Substitutions in a minibinder against a Paenibacillus spore coat protein

Target, a spore coat protein from Paenibacillus (possibly one domain of it): MTSNQQLQPLTSKELDYIVDCISNETMLAKHCAATAAASQNPAIQQALLGFVKRHEQHLDMLVNSLQTHSSVAPNQPQ

Starting design, a minibinder of 81 residues: PSSREKYMIVAEFEAELLRLVEEGKITEDTVRSYLKRLQKYFPEQATEKKIEETLKKVKDGDPDSAVVSIANILLSIYDAI

Predicted complex (target, then binder):
Amino acid sequence: MTSNQQLQPLTSKELDYIVDCISNETMLAKHCAATAAASQNPAIQQALLGFVKRHEQHLDMLVNSLQTHSSVAPNQPQ
Amino acid sequence: PSSREKYMIVAEFEAELLRLVEEGKITEDTVRSYLKRLQKYFPEQATEKKIEETLKKVKDGDPDSAVVSIANILLSIYDAI
């Protein structure tokens, strides 16, 4: 049924890495959106929207990875 | 390099492109330096042909088309990793 029996709990270092990646993806997506909004060239706007979509997809993967490890990793006050 | 390392590298190139656009620094020298450095990491997407085509757009006075061309190269790198 579950093939995730080999998943390990996130270490503190791995959690920090994922959180930093989420922060960096969020900042870059906001930067792309701001630059697109400042541009008056629709082709540049569409290219930068392409970046925003890619960052949103990566954010979804990072958040899903965090949720998957939280749901299968022991959430123990150990 | 791993897919994670490749992703971080291309993301840094994306951030640099945004700064160049914001600062209005899309010139032959900056674009050439940018694309040659990108080519060292991603030669399959930043081909010599694409670099020459992008530089021609700058030389022809169309830096906005050069930006779009660079962005499309970066998007193709994201697709490959």

The site on the target is mostly helical. It combines nonpolar residues (L28, C32, A43, I44, A47, L48 and F51) and G50 with polar or charged ones (Y17, E25, H31, T35, R54, H55, H58 and the loop residue N41). The binder meets it with helices 1 and 4. All structures and outcomes here come from computation, and none is measured. Each trial alters the working design, meaning the best one so far, and is compared with it.

Trial 1. What does R4Y do in helix 1 of the binder? Result: The substitution is predicted to be deleterious. The arginine rests against target Y17, and the tyrosine keeps that contact while also reaching target C21. The contacts alone do not explain the loss, and the starting design stays.

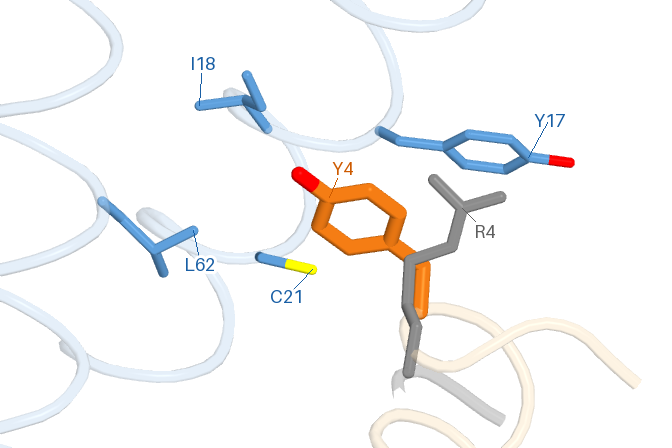
R4Y beside target Y17, I18, C21 and L62, with the old side chain in gray, the new one in orange and target residues in blue. Each close-up shows one of several predicted models, with close polar atoms joined by dashes; the discussion ignores those that don't recur across predictions.

Trial 2. How does L74P fare in helix 4? Result: It brings a large predicted loss. Proline still touches target F51, as leucine does, and binder Y78 gains a contact with target H58. However, binder Y7 loses its hydrogen bond to that histidine, and binder L18 parts from target T35 and L48. Proline lacks the backbone NH that a helix uses for hydrogen bonding, so these scattered changes may reflect a distorted helix 4.

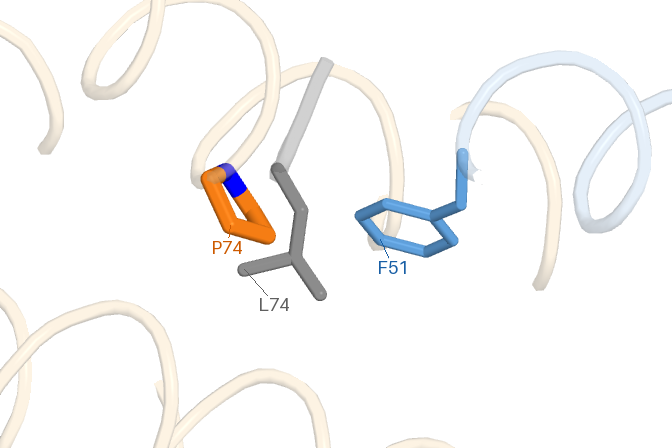
L74P beside target F51.

Trial 3. What follows from L17H in helix 1? Result: The variant is inferior by the score. Leucine and histidine both only graze target F51, so the contacts offer little explanation. A more polar side chain here may disturb the binder's own packing.

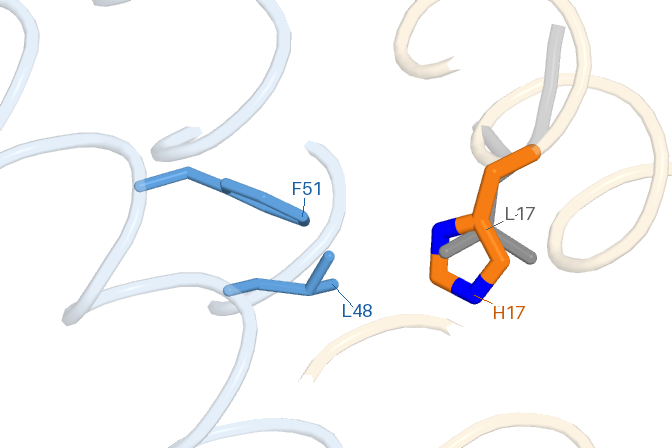
L17H with target L48 and F51.

Trial 4. What is the effect of A71R in helix 4? Result: It is expected to reduce affinity sharply. Alanine sits directly against target F51, whereas the arginine variant cannot be placed reliably on the target. A space that suits a methyl group probably cannot hold a long, charged side chain.

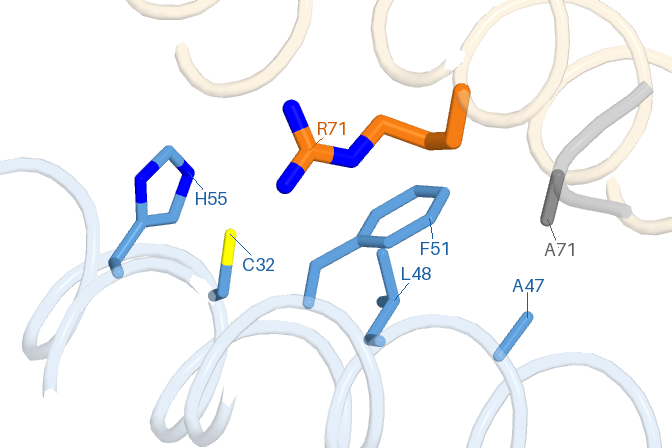
A71R among target C32, A47, L48, F51 and H55.

Trial 5. How does the design respond to A15P in helix 1? Result: The substitution is predicted to be neutral and is not kept. Alanine only brushes target L28, while proline packs against it, and binder E14 gains a contact with target C32. The added packing may offset proline's usual cost in a helix.

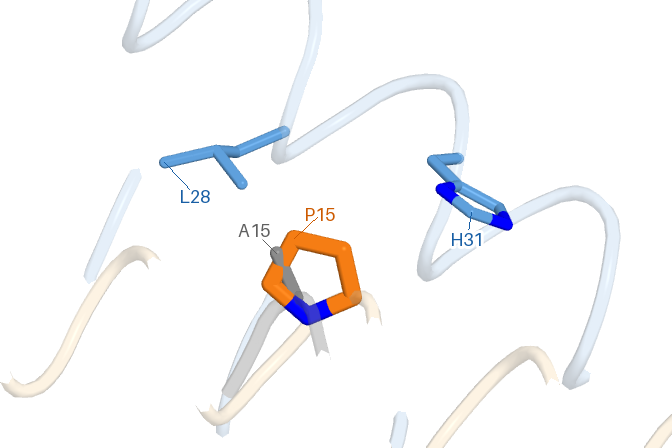
A15P near target L28 and H31.

Trial 6. What happens with R4L in helix 1? Result: This is a predicted loss. Leucine preserves the contact with target Y17, but the hydrogen bond from binder Y7 to target H58 disappears. Since tyrosine and leucine both touch target Y17 and both fall short, arginine's charge or flexible reach may matter here.

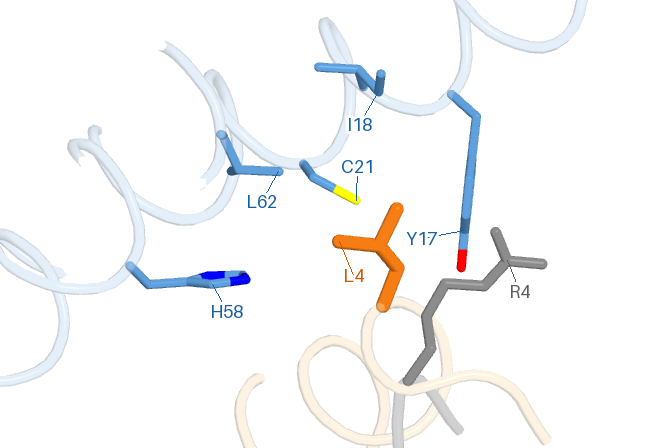
R4L with target Y17, I18, C21, H58 and L62.

Trial 7. What does L18M/D64G do, with a substitution in each of helices 1 and 4? Result: The pair is expected to reduce affinity. Methionine retains leucine's contacts with target H31, C32, T35 and L48 and adds F51, while binder E14 and V21 pick up target C32 and T35, respectively. Glycine gives up aspartate's hydrogen bond to target N41 and most of its packing against target N41 and I44. This trial cannot divide the loss between the two substitutions.

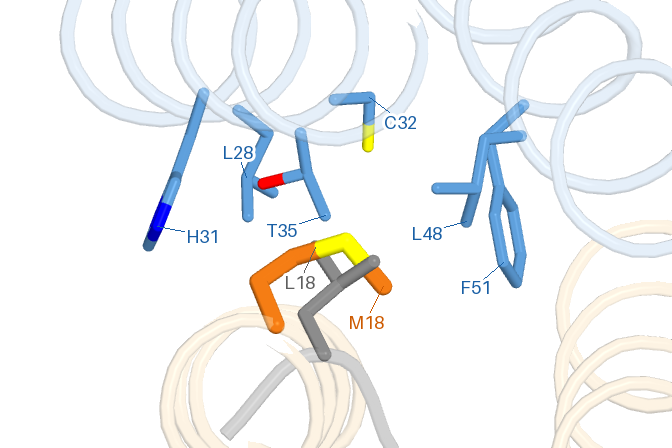
L18M, one substitution of the pair, with target L28, H31, C32, T35, L48 and F51.

Trial 8. How does L18M fare alone? Result: It is predicted to be deleterious. Methionine touches target C32, L48 and F51 but lacks leucine's contacts with target H31 and T35, and binder E14 comes away from target L28. Both methionine variants fall behind despite their different contacts, which suggests that leucine's compact, branched shape fits this patch better.

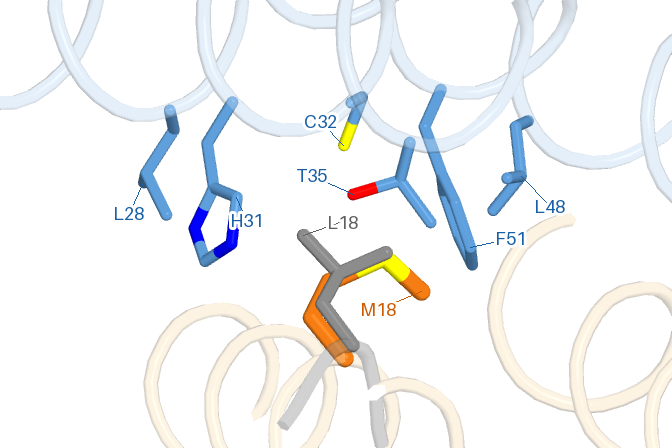
L18M among target L28, H31, C32, T35, L48 and F51.

Trial 9. What comes of Y7Q/Y78E, which replaces tyrosines in helices 1 and 4? Result: The pair is predicted to be beneficial and enters the working design. Binder Y7 packs against and hydrogen bonds to target E25 and H58, whereas glutamine keeps only the packing with H58. At binder position 78, tyrosine's contacts with target F51 and H55 give way to glutamate lying against target R54. Attraction between these opposite charges may contribute, but neither substitution is tested alone, so the gain belongs to the pair.

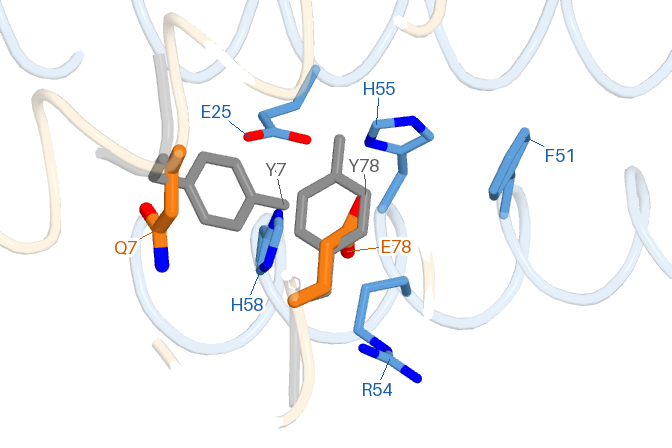
Y7Q/Y78E with target E25, F51, R54, H55 and H58.

Trial 10. What is the effect of A11Q in helix 1? Result: It is expected to enhance affinity and is carried forward. Alanine scarcely reaches target L28, while glutamine lies against it and forms a hydrogen bond to target E25. The longer side chain seems to suit this mixed surface, offering methylene groups to the leucine and an amide to the carboxylate.

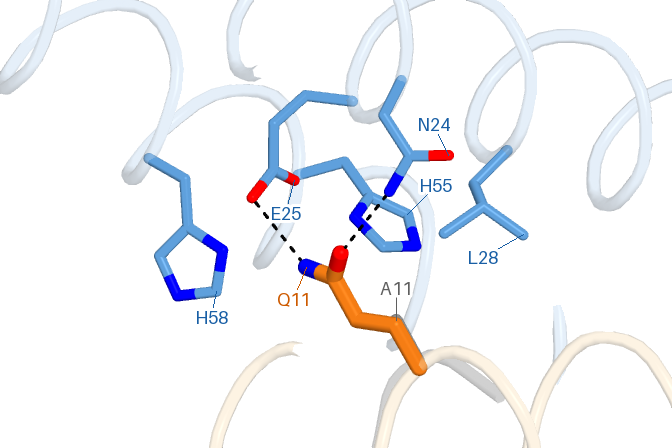
A11Q near target N24, E25, L28, H55 and H58.

Trial 11. How does L18F compare with the working design? Result: It is far inferior by the score. Phenylalanine contacts target C32, L48 and F51 but gives up leucine's packing against target H31 and T35. Binder E22 also loses its hydrogen bond to target T35, although binder R4 gains one to target Y17. The rigid ring may be too bulky to let this part of helix 1 settle against the target.

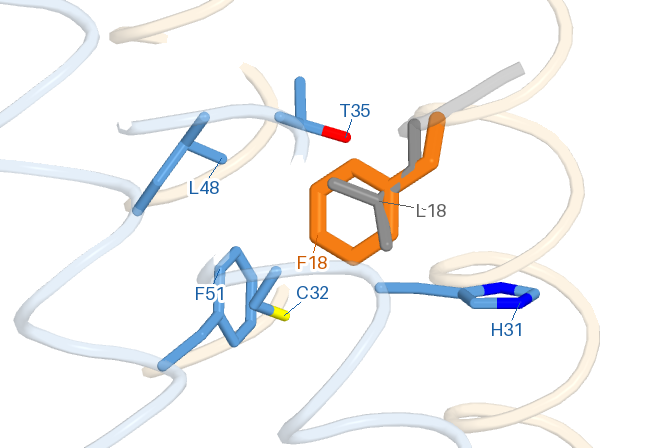
L18F among target H31, C32, T35, L48 and F51.

Trial 12. What happens with Q11S in helix 1? Result: The outcome is a predicted loss, so glutamine stays. Serine makes no hydrogen bond to target E25 and only skims target L28, much like the original alanine. Polarity alone appears insufficient without the length to reach these partners.

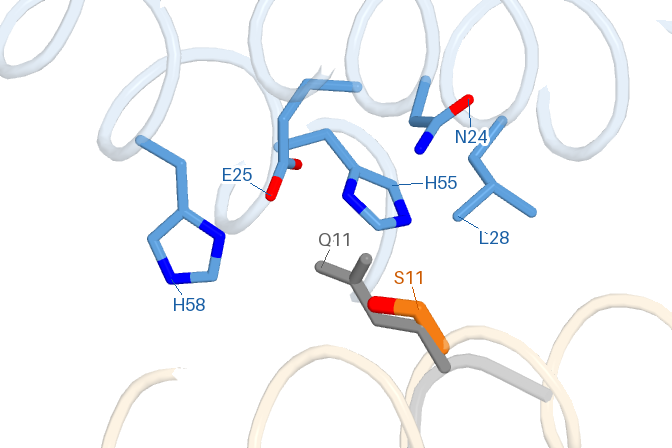
Q11S near target N24, E25, L28, H55 and H58.

Trial 13. What does E14T do in helix 1? Result: It is predicted to be strongly deleterious. Glutamate lies against target F51 and hydrogen bonds to target H55, while the threonine variant has no dependable modelled position on the target. Threonine is probably too short to make both contacts, and its branching near the backbone is less favorable in a helix.

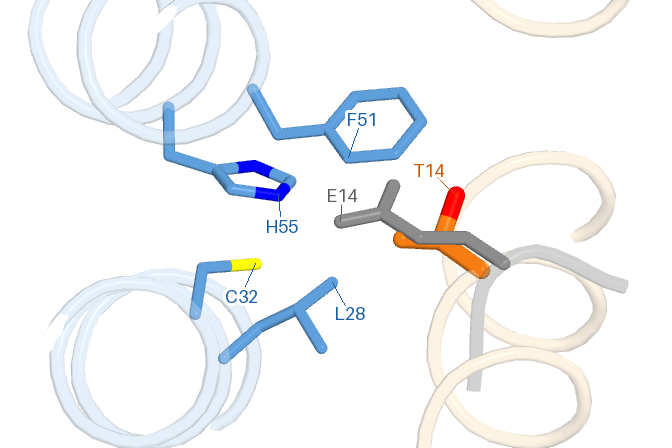
E14T with target L28, C32, F51 and H55.

Trial 14. How does V68M fare in helix 4? Result: A large predicted loss follows. Valine touches both A43 and I44 of the target, but methionine retains only A43. A short, branched side chain may fit this nonpolar spot more snugly, though the change in contacts hardly accounts for the size of the loss.

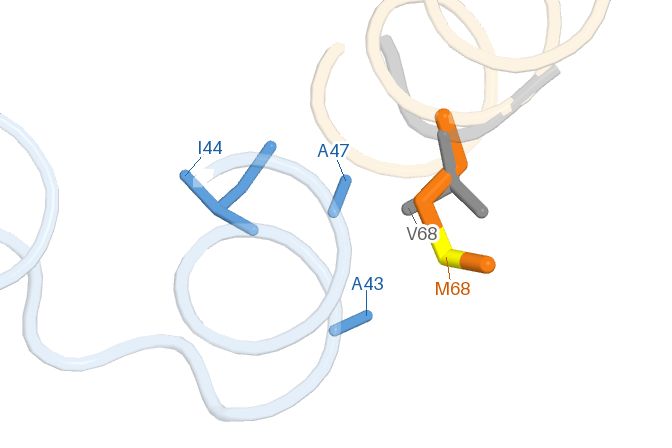
V68M beside target A43, I44 and A47.

Trial 15. What follows from Q7K in helix 1? Result: The variant is about level by the score, and glutamine is retained. In the current model, glutamine has only marginal contact with target H58. Lysine hydrogen bonds to that histidine and forms a salt bridge with target E25, while binder E14 gains a contact with target L28. The cost of ordering a flexible lysine and removing its surrounding water may cancel these additions.

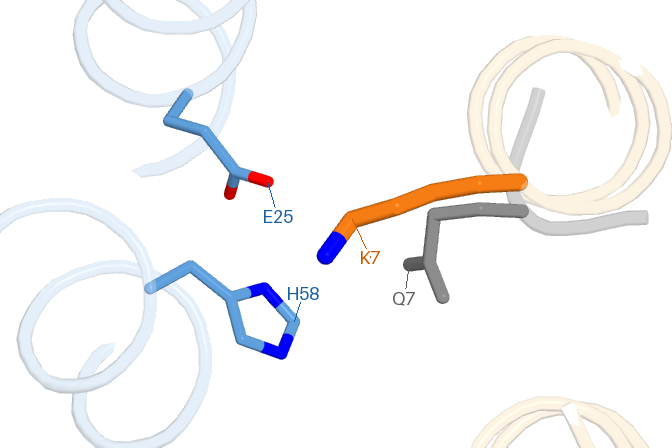
Q7K with target E25 and H58.

Trial 16. What is the effect of E14P/L18I, both in helix 1? Result: The pair is expected to reduce affinity greatly. In the working design, binder E14 engages target F51 and H55, and binder L18 covers target H31, C32, T35 and L48. The variant yields no trustworthy arrangement of the complex, so its contacts cannot be compared. Proline may disrupt the helix and isoleucine may fit differently, but this trial does not separate their effects.

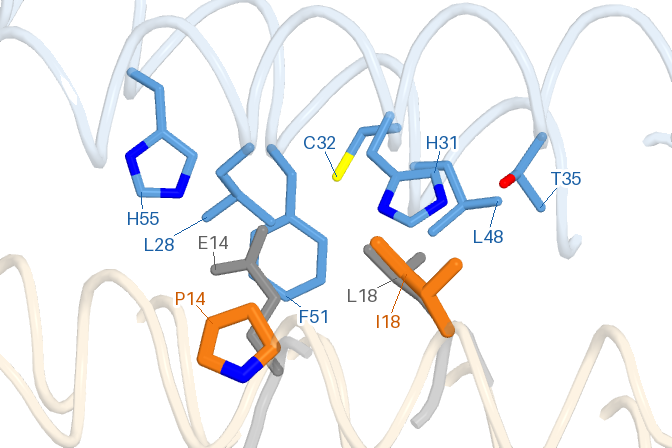
E14P/L18I with target L28, H31, C32, T35, L48, F51 and H55.

Trial 17. How does the design respond to L75Q in helix 4? Result: The substitution is a predicted gain and joins the working design. Glutamine keeps leucine's packing against target F51 and adds hydrogen bonds to target R54 and the backbone of target G50. A salt bridge between binder E78 and target R54, present in the preceding model, is lost. The amide's new bonds plausibly outweigh it at this boundary between nonpolar and polar surface.

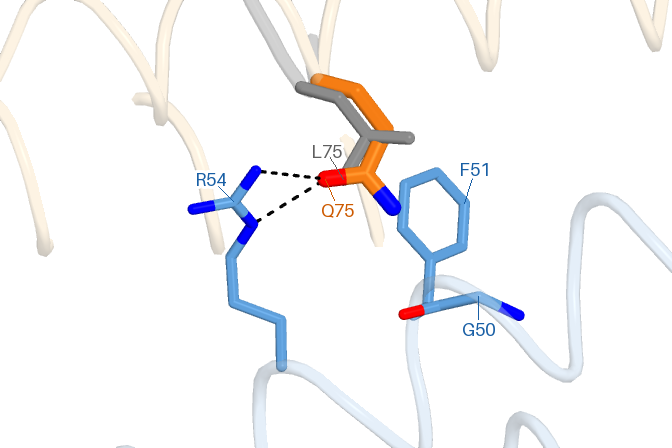
L75Q beside target G50, F51 and R54.

Trial 18. What does E14P do alone? Result: It is far inferior by the score. Glutamate packs against target F51 and H55 and hydrogen bonds to the latter, whereas with proline the binder's placement becomes uncertain. E14P thus produces a large loss without L18I. Because threonine also fares badly here, losing glutamate's interactions probably matters, in addition to any strain from proline.

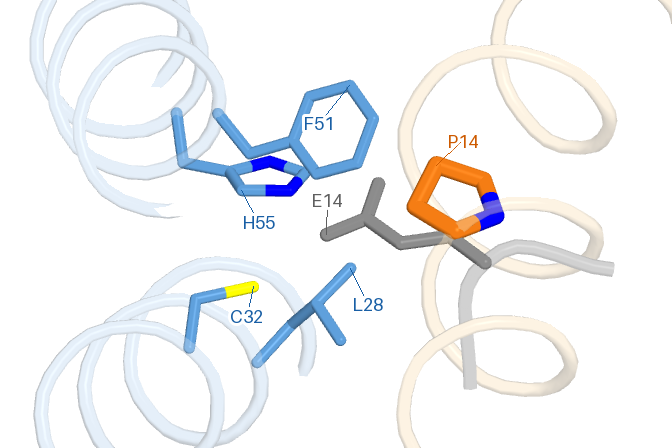
E14P with target L28, C32, F51 and H55.

Trial 19. What comes of A71P/L74F, both in helix 4? Result: The pair is predicted to be strongly deleterious and is not kept. The original alanine and leucine both rest on target F51, and no reliable binding geometry emerges for the variant. Proline could bend the helix and phenylalanine could crowd the target's ring, but neither effect is isolated.

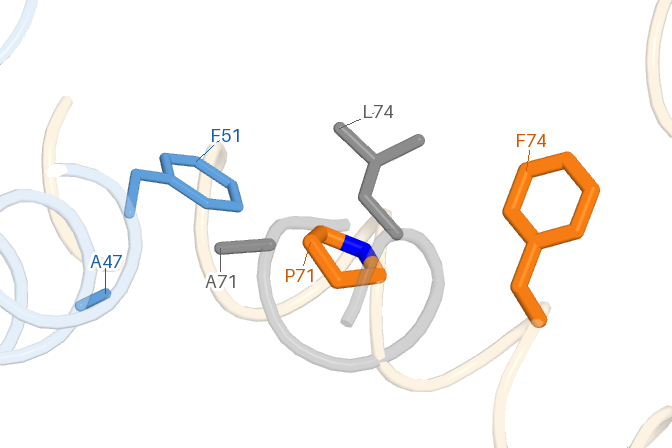
A71P/L74F laid onto the earlier design's pose, with target A47 and F51.

The best design overall carries Y7Q/A11Q/L75Q/Y78E. It is far superior to the starting design by the score, and its interface is predicted with confidence.

Final design: PSSREKQMIVQEFEAELLRLVEEGKITEDTVRSYLKRLQKYFPEQATEKKIEETLKKVKDGDPDSAVVSIANILQSIEDAI

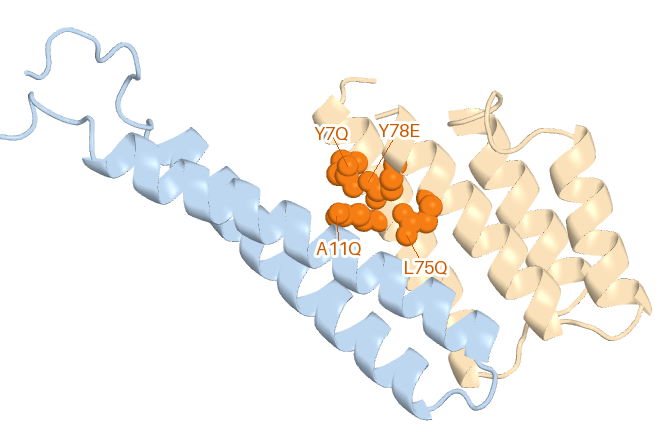
The whole final complex, with the target in pale blue, the binder in pale orange and the side chains that differ from the start as orange spheres.

What does this target want from a binder? The predictions favor a closely fitted nonpolar core of small and medium side chains. On helix 1, binder L18 covers target H31, C32, T35 and L48, with binder V21 also touching T35. On helix 4, binder V67 and V68 meet the patch around target I44, and binder A71 and L74 lie against target F51. Glutamate at binder position 14 appears especially important, as it spans target F51 and H55 and hydrogen bonds to the histidine.

Around that core, the predictions favor polar side chains long enough to reach a partner. Glutamine at binder position 11 bonds to target E25 while packing against L28, and glutamine at binder position 75 bonds to target R54 and the G50 backbone while packing against F51. Acidic residues supply further contacts: binder E22 with target H31 and T35, binder D64 with target N41, and binder E78 and D79 with target R54. Arginine is preferred at binder position 4, beside target Y17, and binder Q7 and E78 are favored as a pair over the original tyrosines.

The predictions argue against longer or bulkier replacements at binder positions 18, 68 and 71, short side chains at 11 and 14, histidine at 17, and proline at 14 or 74, although proline is tolerated at 15. Added contacts do not by themselves ensure a predicted gain. The single substitutions that the predictions favor add hydrogen bonds while keeping or improving the packing at their own position.